User: What is the starting design, and how does it sit on its target?

Reply: It is a nanobody against N-acetyltransferase 9 from Smittium culicis, possibly just one domain of that protein. All structures and binding outcomes here are predicted, and none is measured.

Target: MIGDVNLYINDDYNPKRAEIEVMIADNKFRGQGIAQEALELMMKFSVTKIGITTFYGRILEKNAASIGLFKKLGFIQTERSEFFKQVTLELQLDDDNVEEYKNAYNLVKVQNYA

Starting nanobody: QVQLVESGGGLVQAGGSLRLSCAASGSISSDDLMGWYRQAPGKQRELVATILGPIVKIYADSVKGRFTISRDNAKNTVYLQMNSLKPEDTAVYYCRHQSRSGDSGDQYWGQGTQVTVSS

Numbering runs sequentially along each chain, without an antibody scheme. The binder's CDR2 lies along a target strand, where Ile55, Lys57, Tyr59 and framework Asp61 make backbone hydrogen bonds to target Val5, Leu7 and Ile9. Binder Leu33, Leu52, Val56 and Ile58 cover a neighbouring hydrophobic surface that includes Ala38, Leu41, Met42 and Phe45 on a target helix. Salt bridges join binder Lys57 to target Asp4 and binder Lys64 to target Glu19. This is the first working design, and each variant is built on and compared with the working design of the moment.

User: What happens if binder Leu52 goes to Ser?

Reply: Computed binding goes down sharply. Leu52 in CDR2 rests against target Leu41 and Phe45, whereas the serine variant has no reliable pose. A small polar side chain probably leaves that greasy surface uncovered.

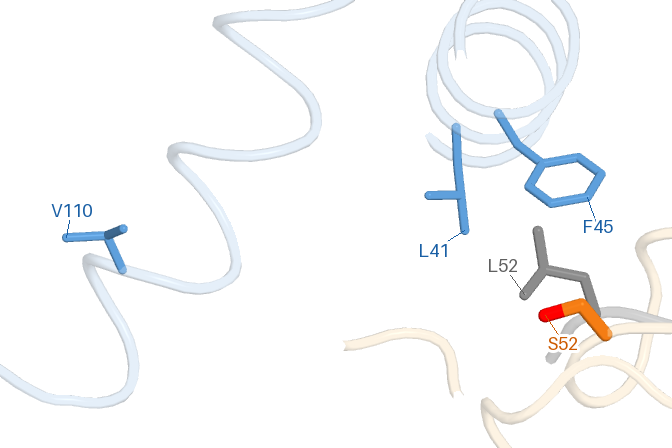
Binder Leu52 to Ser near target Leu41, Phe45 and Val110, with the old side chain gray, the new one orange and target residues blue. Throughout, dashed lines are the polar contacts of just the one model drawn; the text counts only contacts that most of the models share.

User: How about Val56 to Ile in CDR2, with Arg100 to Lys in CDR3?

Reply: The pair is predicted to boost binding and joins the working design. Ile56 keeps valine's contacts with target Ala38 and Met42 and also reaches Leu41. Arg100 only grazes target Leu41, Tyr105, Val108 and Lys109, and lysine grazes just the last two. Fuller hydrophobic packing at 56 is a plausible cause, but the two substitutions cannot be separated.

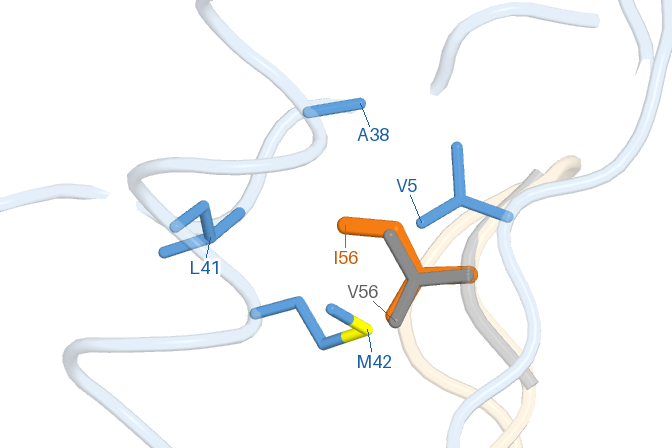
Binder Val56 to Ile beside target Val5, Ala38, Leu41 and Met42.

User: And Leu52 to Tyr?

Reply: It underperforms badly in silico. Leucine's fit against target Leu41 and Phe45 gives way to a complex that cannot be placed with confidence. The ring may be too bulky, so with serine's result this suggests a narrow size tolerance.

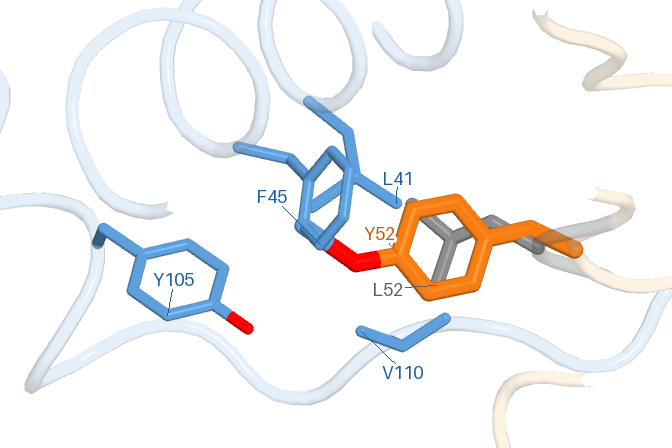
Binder Leu52 to Tyr among target Leu41, Phe45, Tyr105 and Val110.

User: What about Leu52 to Ile, plus Ser104 to Asp in CDR3?

Reply: This variant is expected to hurt binding. Ile52 holds on to target Phe45 but loses Leu41. Asp104 forms a salt bridge with target Lys49, where serine has no stable contact, yet the added charge pair is not enough to put the variant ahead.

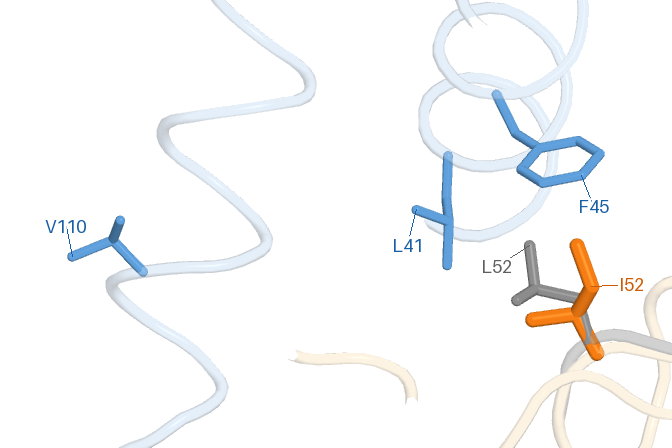
Binder Leu52 to Ile near target Leu41, Phe45 and Val110.

User: What does Asp31 to Tyr do in CDR1?

Reply: Computed binding goes down. Neither side chain touches the target consistently, but binder Leu52 loses its contact with target Phe45. The effect may be indirect, through a shift in the neighbouring loops.

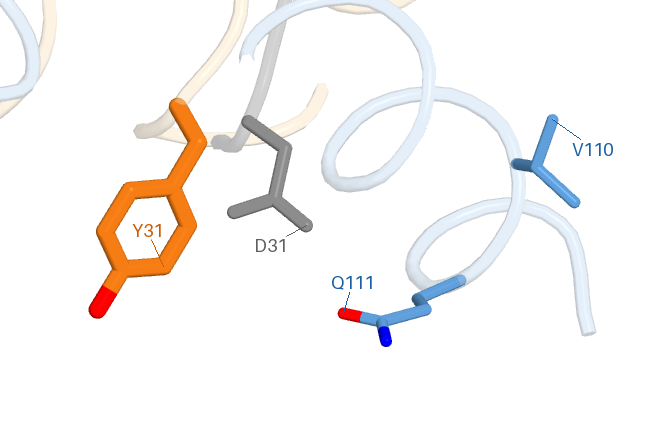
Binder Asp31 to Tyr near target Val110 and Gln111.

User: Suppose Leu52 to Ile comes with Ser101 to Tyr in CDR3?

Reply: That combination is predicted to diminish binding. Ile52 again touches target Phe45 without Leu41, and position 101 makes no lasting contact as either residue. Binder Ile58 gains target Met42, which apparently does not compensate.

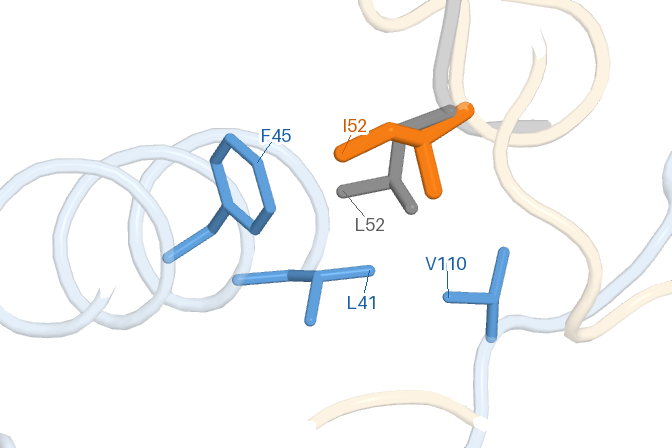
Binder Leu52 to Ile alongside target Leu41, Phe45 and Val110.

User: And Leu52 to Ile with Lys100 to Leu?

Reply: The variant underperforms in silico. Leu100 brushes target Leu41, Tyr105, Lys109 and Asn112, where lysine brushes Val108 and Lys109. Binder Ile58 picks up target Met42, and binder Ser101 picks up Asn112. Ile52 still misses target Leu41, and its recurrence makes it the likelier culprit.

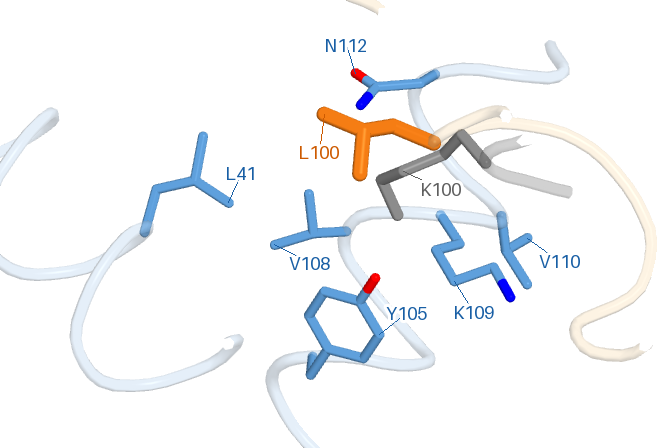
Binder Lys100 to Leu near target Leu41, Tyr105, Val108, Lys109, Val110 and Asn112.

User: How does Leu33 to Val in CDR1 fare alongside Ser101 to Tyr?

Reply: Computed binding goes up, and both substitutions are carried forward. Val33 keeps leucine's contact with target Phe45, while Tyr101, like serine, has no steady partner. Elsewhere, binder Thr50 now meets Phe45 and binder Ile58 meets target Met42. The smaller valine may let its neighbours settle closer, though neither substitution is tested alone.

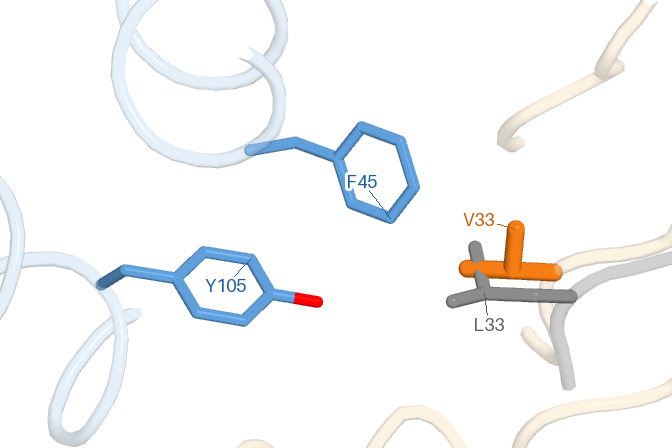
Binder Leu33 to Val beside target Phe45 and Tyr105.

User: What about Tyr59 to Val in CDR2, with Lys100 to Tyr?

Reply: Together they are expected to hurt considerably. Val59 preserves the backbone bonds to target Leu7 and Ile9 and still touches Tyr8. Lys100, which now rests on target Val110, gives way to a tyrosine that lies against Leu41, Phe45 and Tyr105 and hydrogen-bonds to Tyr105 through the backbone. Binder Thr50 loses Phe45. These contacts do not explain so large a drop, although valine may cover target Tyr8 less well than a ring does.

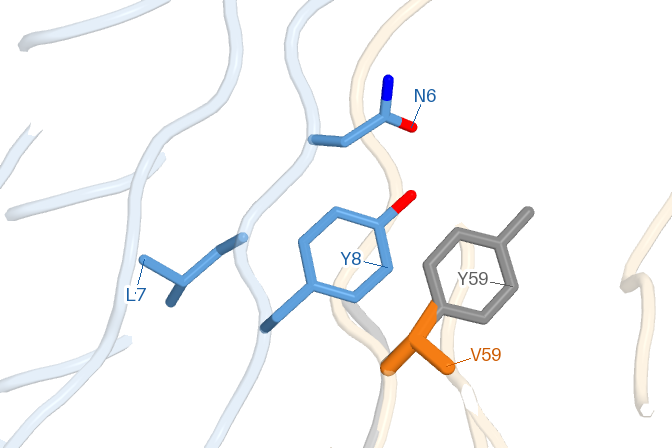
Binder Tyr59 to Val beside target Asn6, Leu7 and Tyr8.

User: And Ile56 to Phe with Lys57 to Arg, both in CDR2?

Reply: Computed binding goes down steeply. Phe56 adds target Val5 to isoleucine's contacts with Ala38, Leu41 and Met42. Arg57 keeps the backbone bonds to target Val5 and Leu7 but lacks the salt bridge to Asp4. Binder Ser62 gains a hydrogen bond to target Asp11, and binder Thr50 slips off Phe45. Crowding by the ring, the lost charge pair, or both could be responsible.

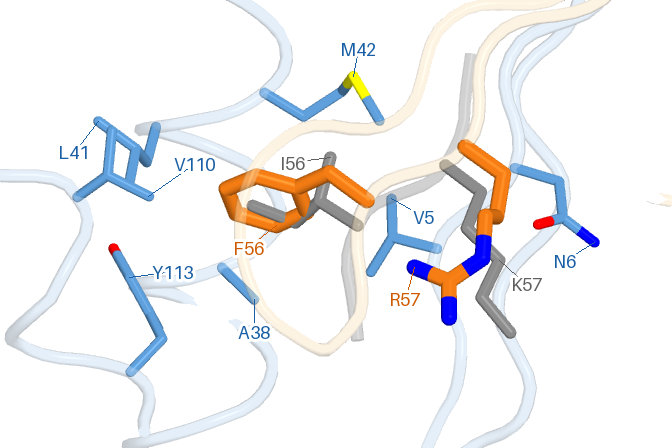
Binder Ile56 to Phe and Lys57 to Arg near target Val5, Asn6, Ala38, Leu41 and Met42.

User: What if CDR2 takes Ile55 to Gln and Ile58 to Trp?

Reply: This is predicted to diminish binding greatly, and no dependable pose emerges. In the working design, Ile55 touches target Gly3 and Ala38 and bonds to the Val5 backbone. Ile58 nestles among target Leu7, Ile9, Met42, Phe45 and Ile50, a pocket that may be too tight for tryptophan, though glutamine could share the blame.

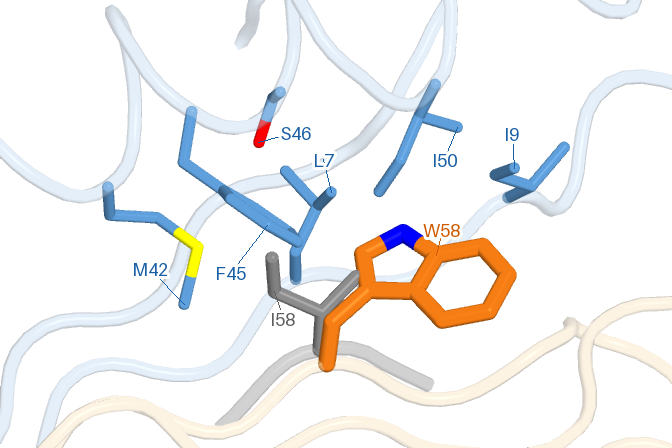
Binder Ile58 to Trp among target Leu7, Ile9, Met42, Phe45, Ser46 and Ile50.

User: What does Leu52 to Ile do by itself?

Reply: It underperforms in silico. Target Phe45 stays in contact and Leu41 drops out, while binder Tyr101 gains target Val108. This isolates a cost for isoleucine. It is the same size as leucine but branches nearer the backbone, so shape seems to matter here.

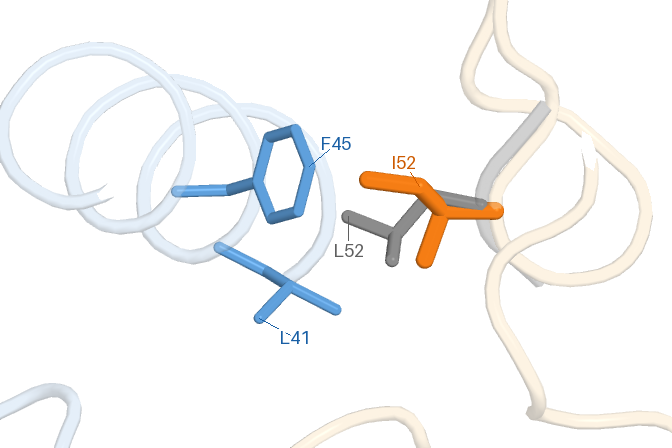
Binder Leu52 to Ile next to target Leu41 and Phe45.

User: How about Leu52 to Phe with Tyr59 to Arg?

Reply: The pair is expected to hurt a great deal. Without a trustworthy pose, nothing can be said about what replaces Leu52 on target Leu41 and Phe45, or Tyr59 along target Leu7, Tyr8 and Ile9. A ring at 52 may again be too large, but the arginine could also contribute.

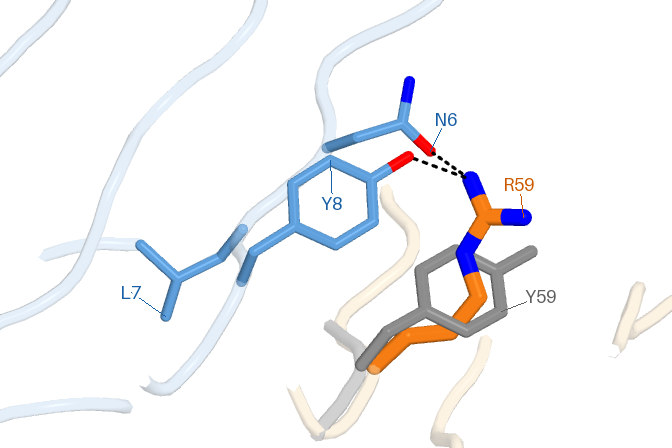
Binder Tyr59 to Arg near target Asn6, Leu7 and Tyr8.

User: And Gln107 to Ala in CDR3?

Reply: Computed binding is essentially unchanged, and the working design keeps glutamine. Neither residue has a persistent target contact, which is probably why trimming the side chain matters so little.

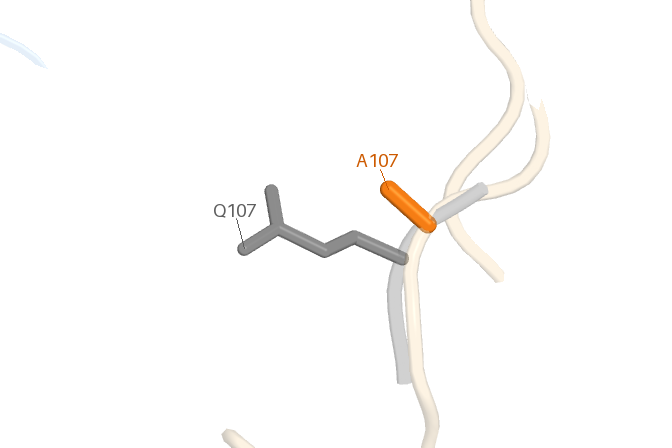
Binder Gln107 to Ala, with no target residue near enough to be drawn.

User: What comes of Ile55 to Leu with Tyr59 to Arg?

Reply: The variant underperforms by a wide margin in silico. Leu55 trades target Gly3 for Ile2, keeping Ala38 and the backbone bond to Val5. Arg59 retains tyrosine's backbone bonds and Tyr8 contact, and adds hydrogen bonds to target Asn6 and Tyr8. However, binder Lys64 loses its salt bridge to target Glu19. A second positive charge nearby may displace that lysine, though Leu55 cannot be ruled out.

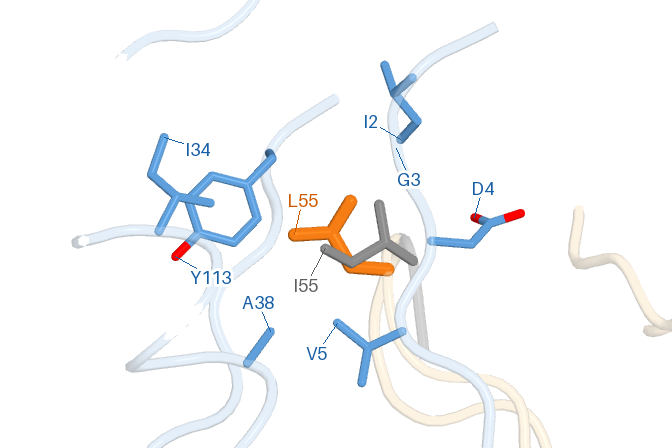
Binder Ile55 to Leu near target Ile2, Gly3, Asp4, Val5 and Ala38.

User: And Ile55 to Gln with Tyr59 to Phe?

Reply: These are predicted to diminish binding. Gln55 keeps target Gly3 and the Val5 backbone bond but loses Ala38, while Phe59 reproduces tyrosine's contacts. Binder Lys57 loses its salt bridge to target Asp4, and binder Tyr101 gains Val108. A polar residue at the hydrophobic edge looks the likelier cause, although the missing hydroxyl at 59 may matter too.

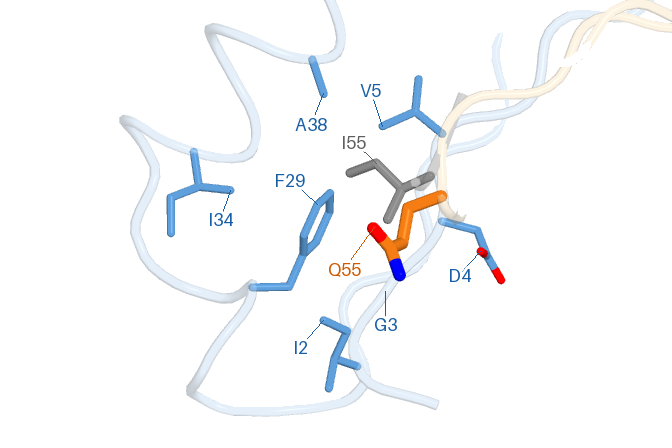
Binder Ile55 to Gln near target Ile2, Gly3, Asp4, Val5 and Ala38.

User: What about Leu52 to Met with Ile55 to Glu?

Reply: Computed binding goes down heavily, and the binder's placement becomes uncertain. The original residues cover target Leu41 and Phe45 from position 52, and Gly3 and Ala38 from position 55. Glutamate would bring negative charge to a nonpolar spot near target Asp4, and flexible methionine may fit less snugly than leucine. Either could be at fault.

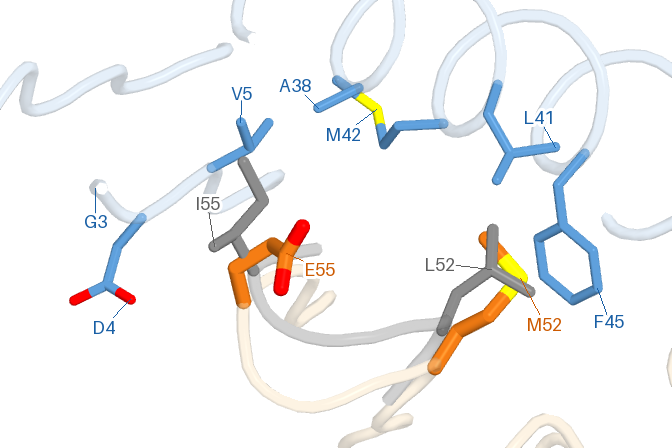
Binder Ile55 to Glu and Leu52 to Met near target Gly3, Asp4, Val5, Ala38, Leu41 and Phe45.

User: What does Lys100 to Leu do by itself?

Reply: It outperforms the working design in silico and is kept. Where lysine rests on target Val110, leucine sits against Leu41 and makes a backbone hydrogen bond to Tyr105. Binder Tyr101 gains target Val108 and Tyr113, binder Ser62 bonds to target Asp11, and binder Thr50 leaves Phe45. A medium-sized nonpolar residue seems to help CDR3 settle onto the target. Its earlier pairing with Ile52 may have masked this benefit, though the rest of the design also differed then.

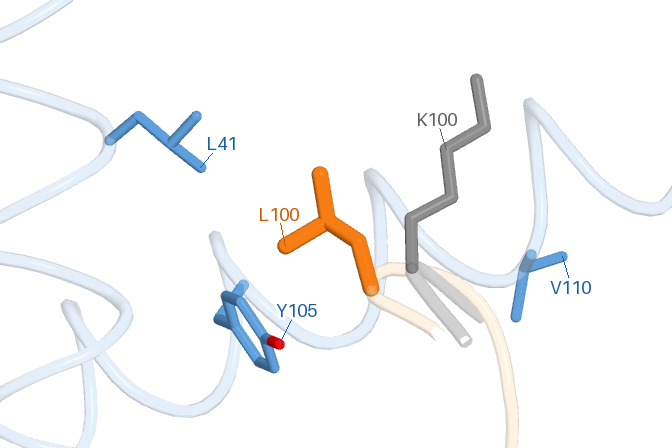
Binder Lys100 to Leu beside target Leu41, Tyr105 and Val110.

User: Which design comes out best overall?

Reply: The one carrying Leu33 to Val, Val56 to Ile, Arg100 to Leu and Ser101 to Tyr. It is predicted to bind far better than the starting design, with a confidently modelled interface.

Final nanobody: QVQLVESGGGLVQAGGSLRLSCAASGSISSDDVMGWYRQAPGKQRELVATILGPIIKIYADSVKGRFTISRDNAKNTVYLQMNSLKPEDTAVYYCRHQSLYGDSGDQYWGQGTQVTVSS

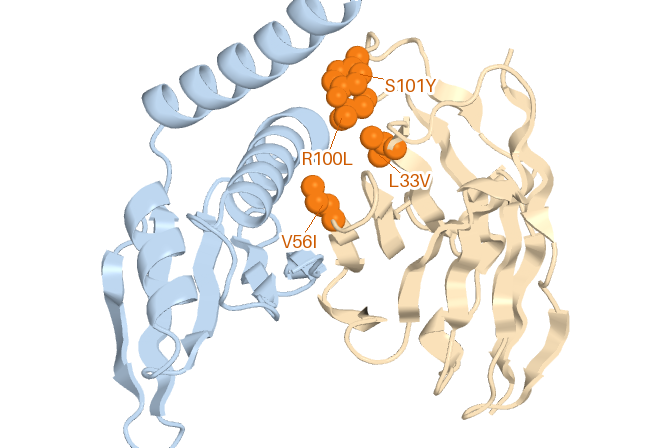
The whole final complex, with the target pale blue, the binder pale orange and side chains that differ from the start as orange spheres.

User: So what does this target want from a binder?

Reply: The predictions favor backbone pairing from binder Ile55, Lys57, Tyr59 and Asp61 to target Val5, Leu7 and Ile9, backed by aliphatic side chains against the helix. That means isoleucine at 55, 56 and 58, valine at 33 against target Phe45, and leucine at 52. Every variant replacing Leu52 is predicted to bind worse, although Leu52 touches only Phe45 in the final model, so reaching Leu41 may not be its whole value.

Along the strand, they favor Tyr59 over target Tyr8, with binder Lys64 pairing with target Glu19 and Glu21. In CDR3, they favor Leu100 against target Leu41, while Tyr101 ends up covering target Val108, Lys109, Asn112 and Tyr113.

They disfavor small polar, aromatic or beta-branched residues at 52, and tyrosine at 31. With less certainty, since these come only in pairs, they disfavor polar residues at 55, large rings at 56, 58 or 100, arginine at 57, and valine or arginine at 59. Extra contacts alone do not ensure better predicted binding, and what this target appears to reward is an intact strand pairing with closely fitted hydrophobic side chains beside it.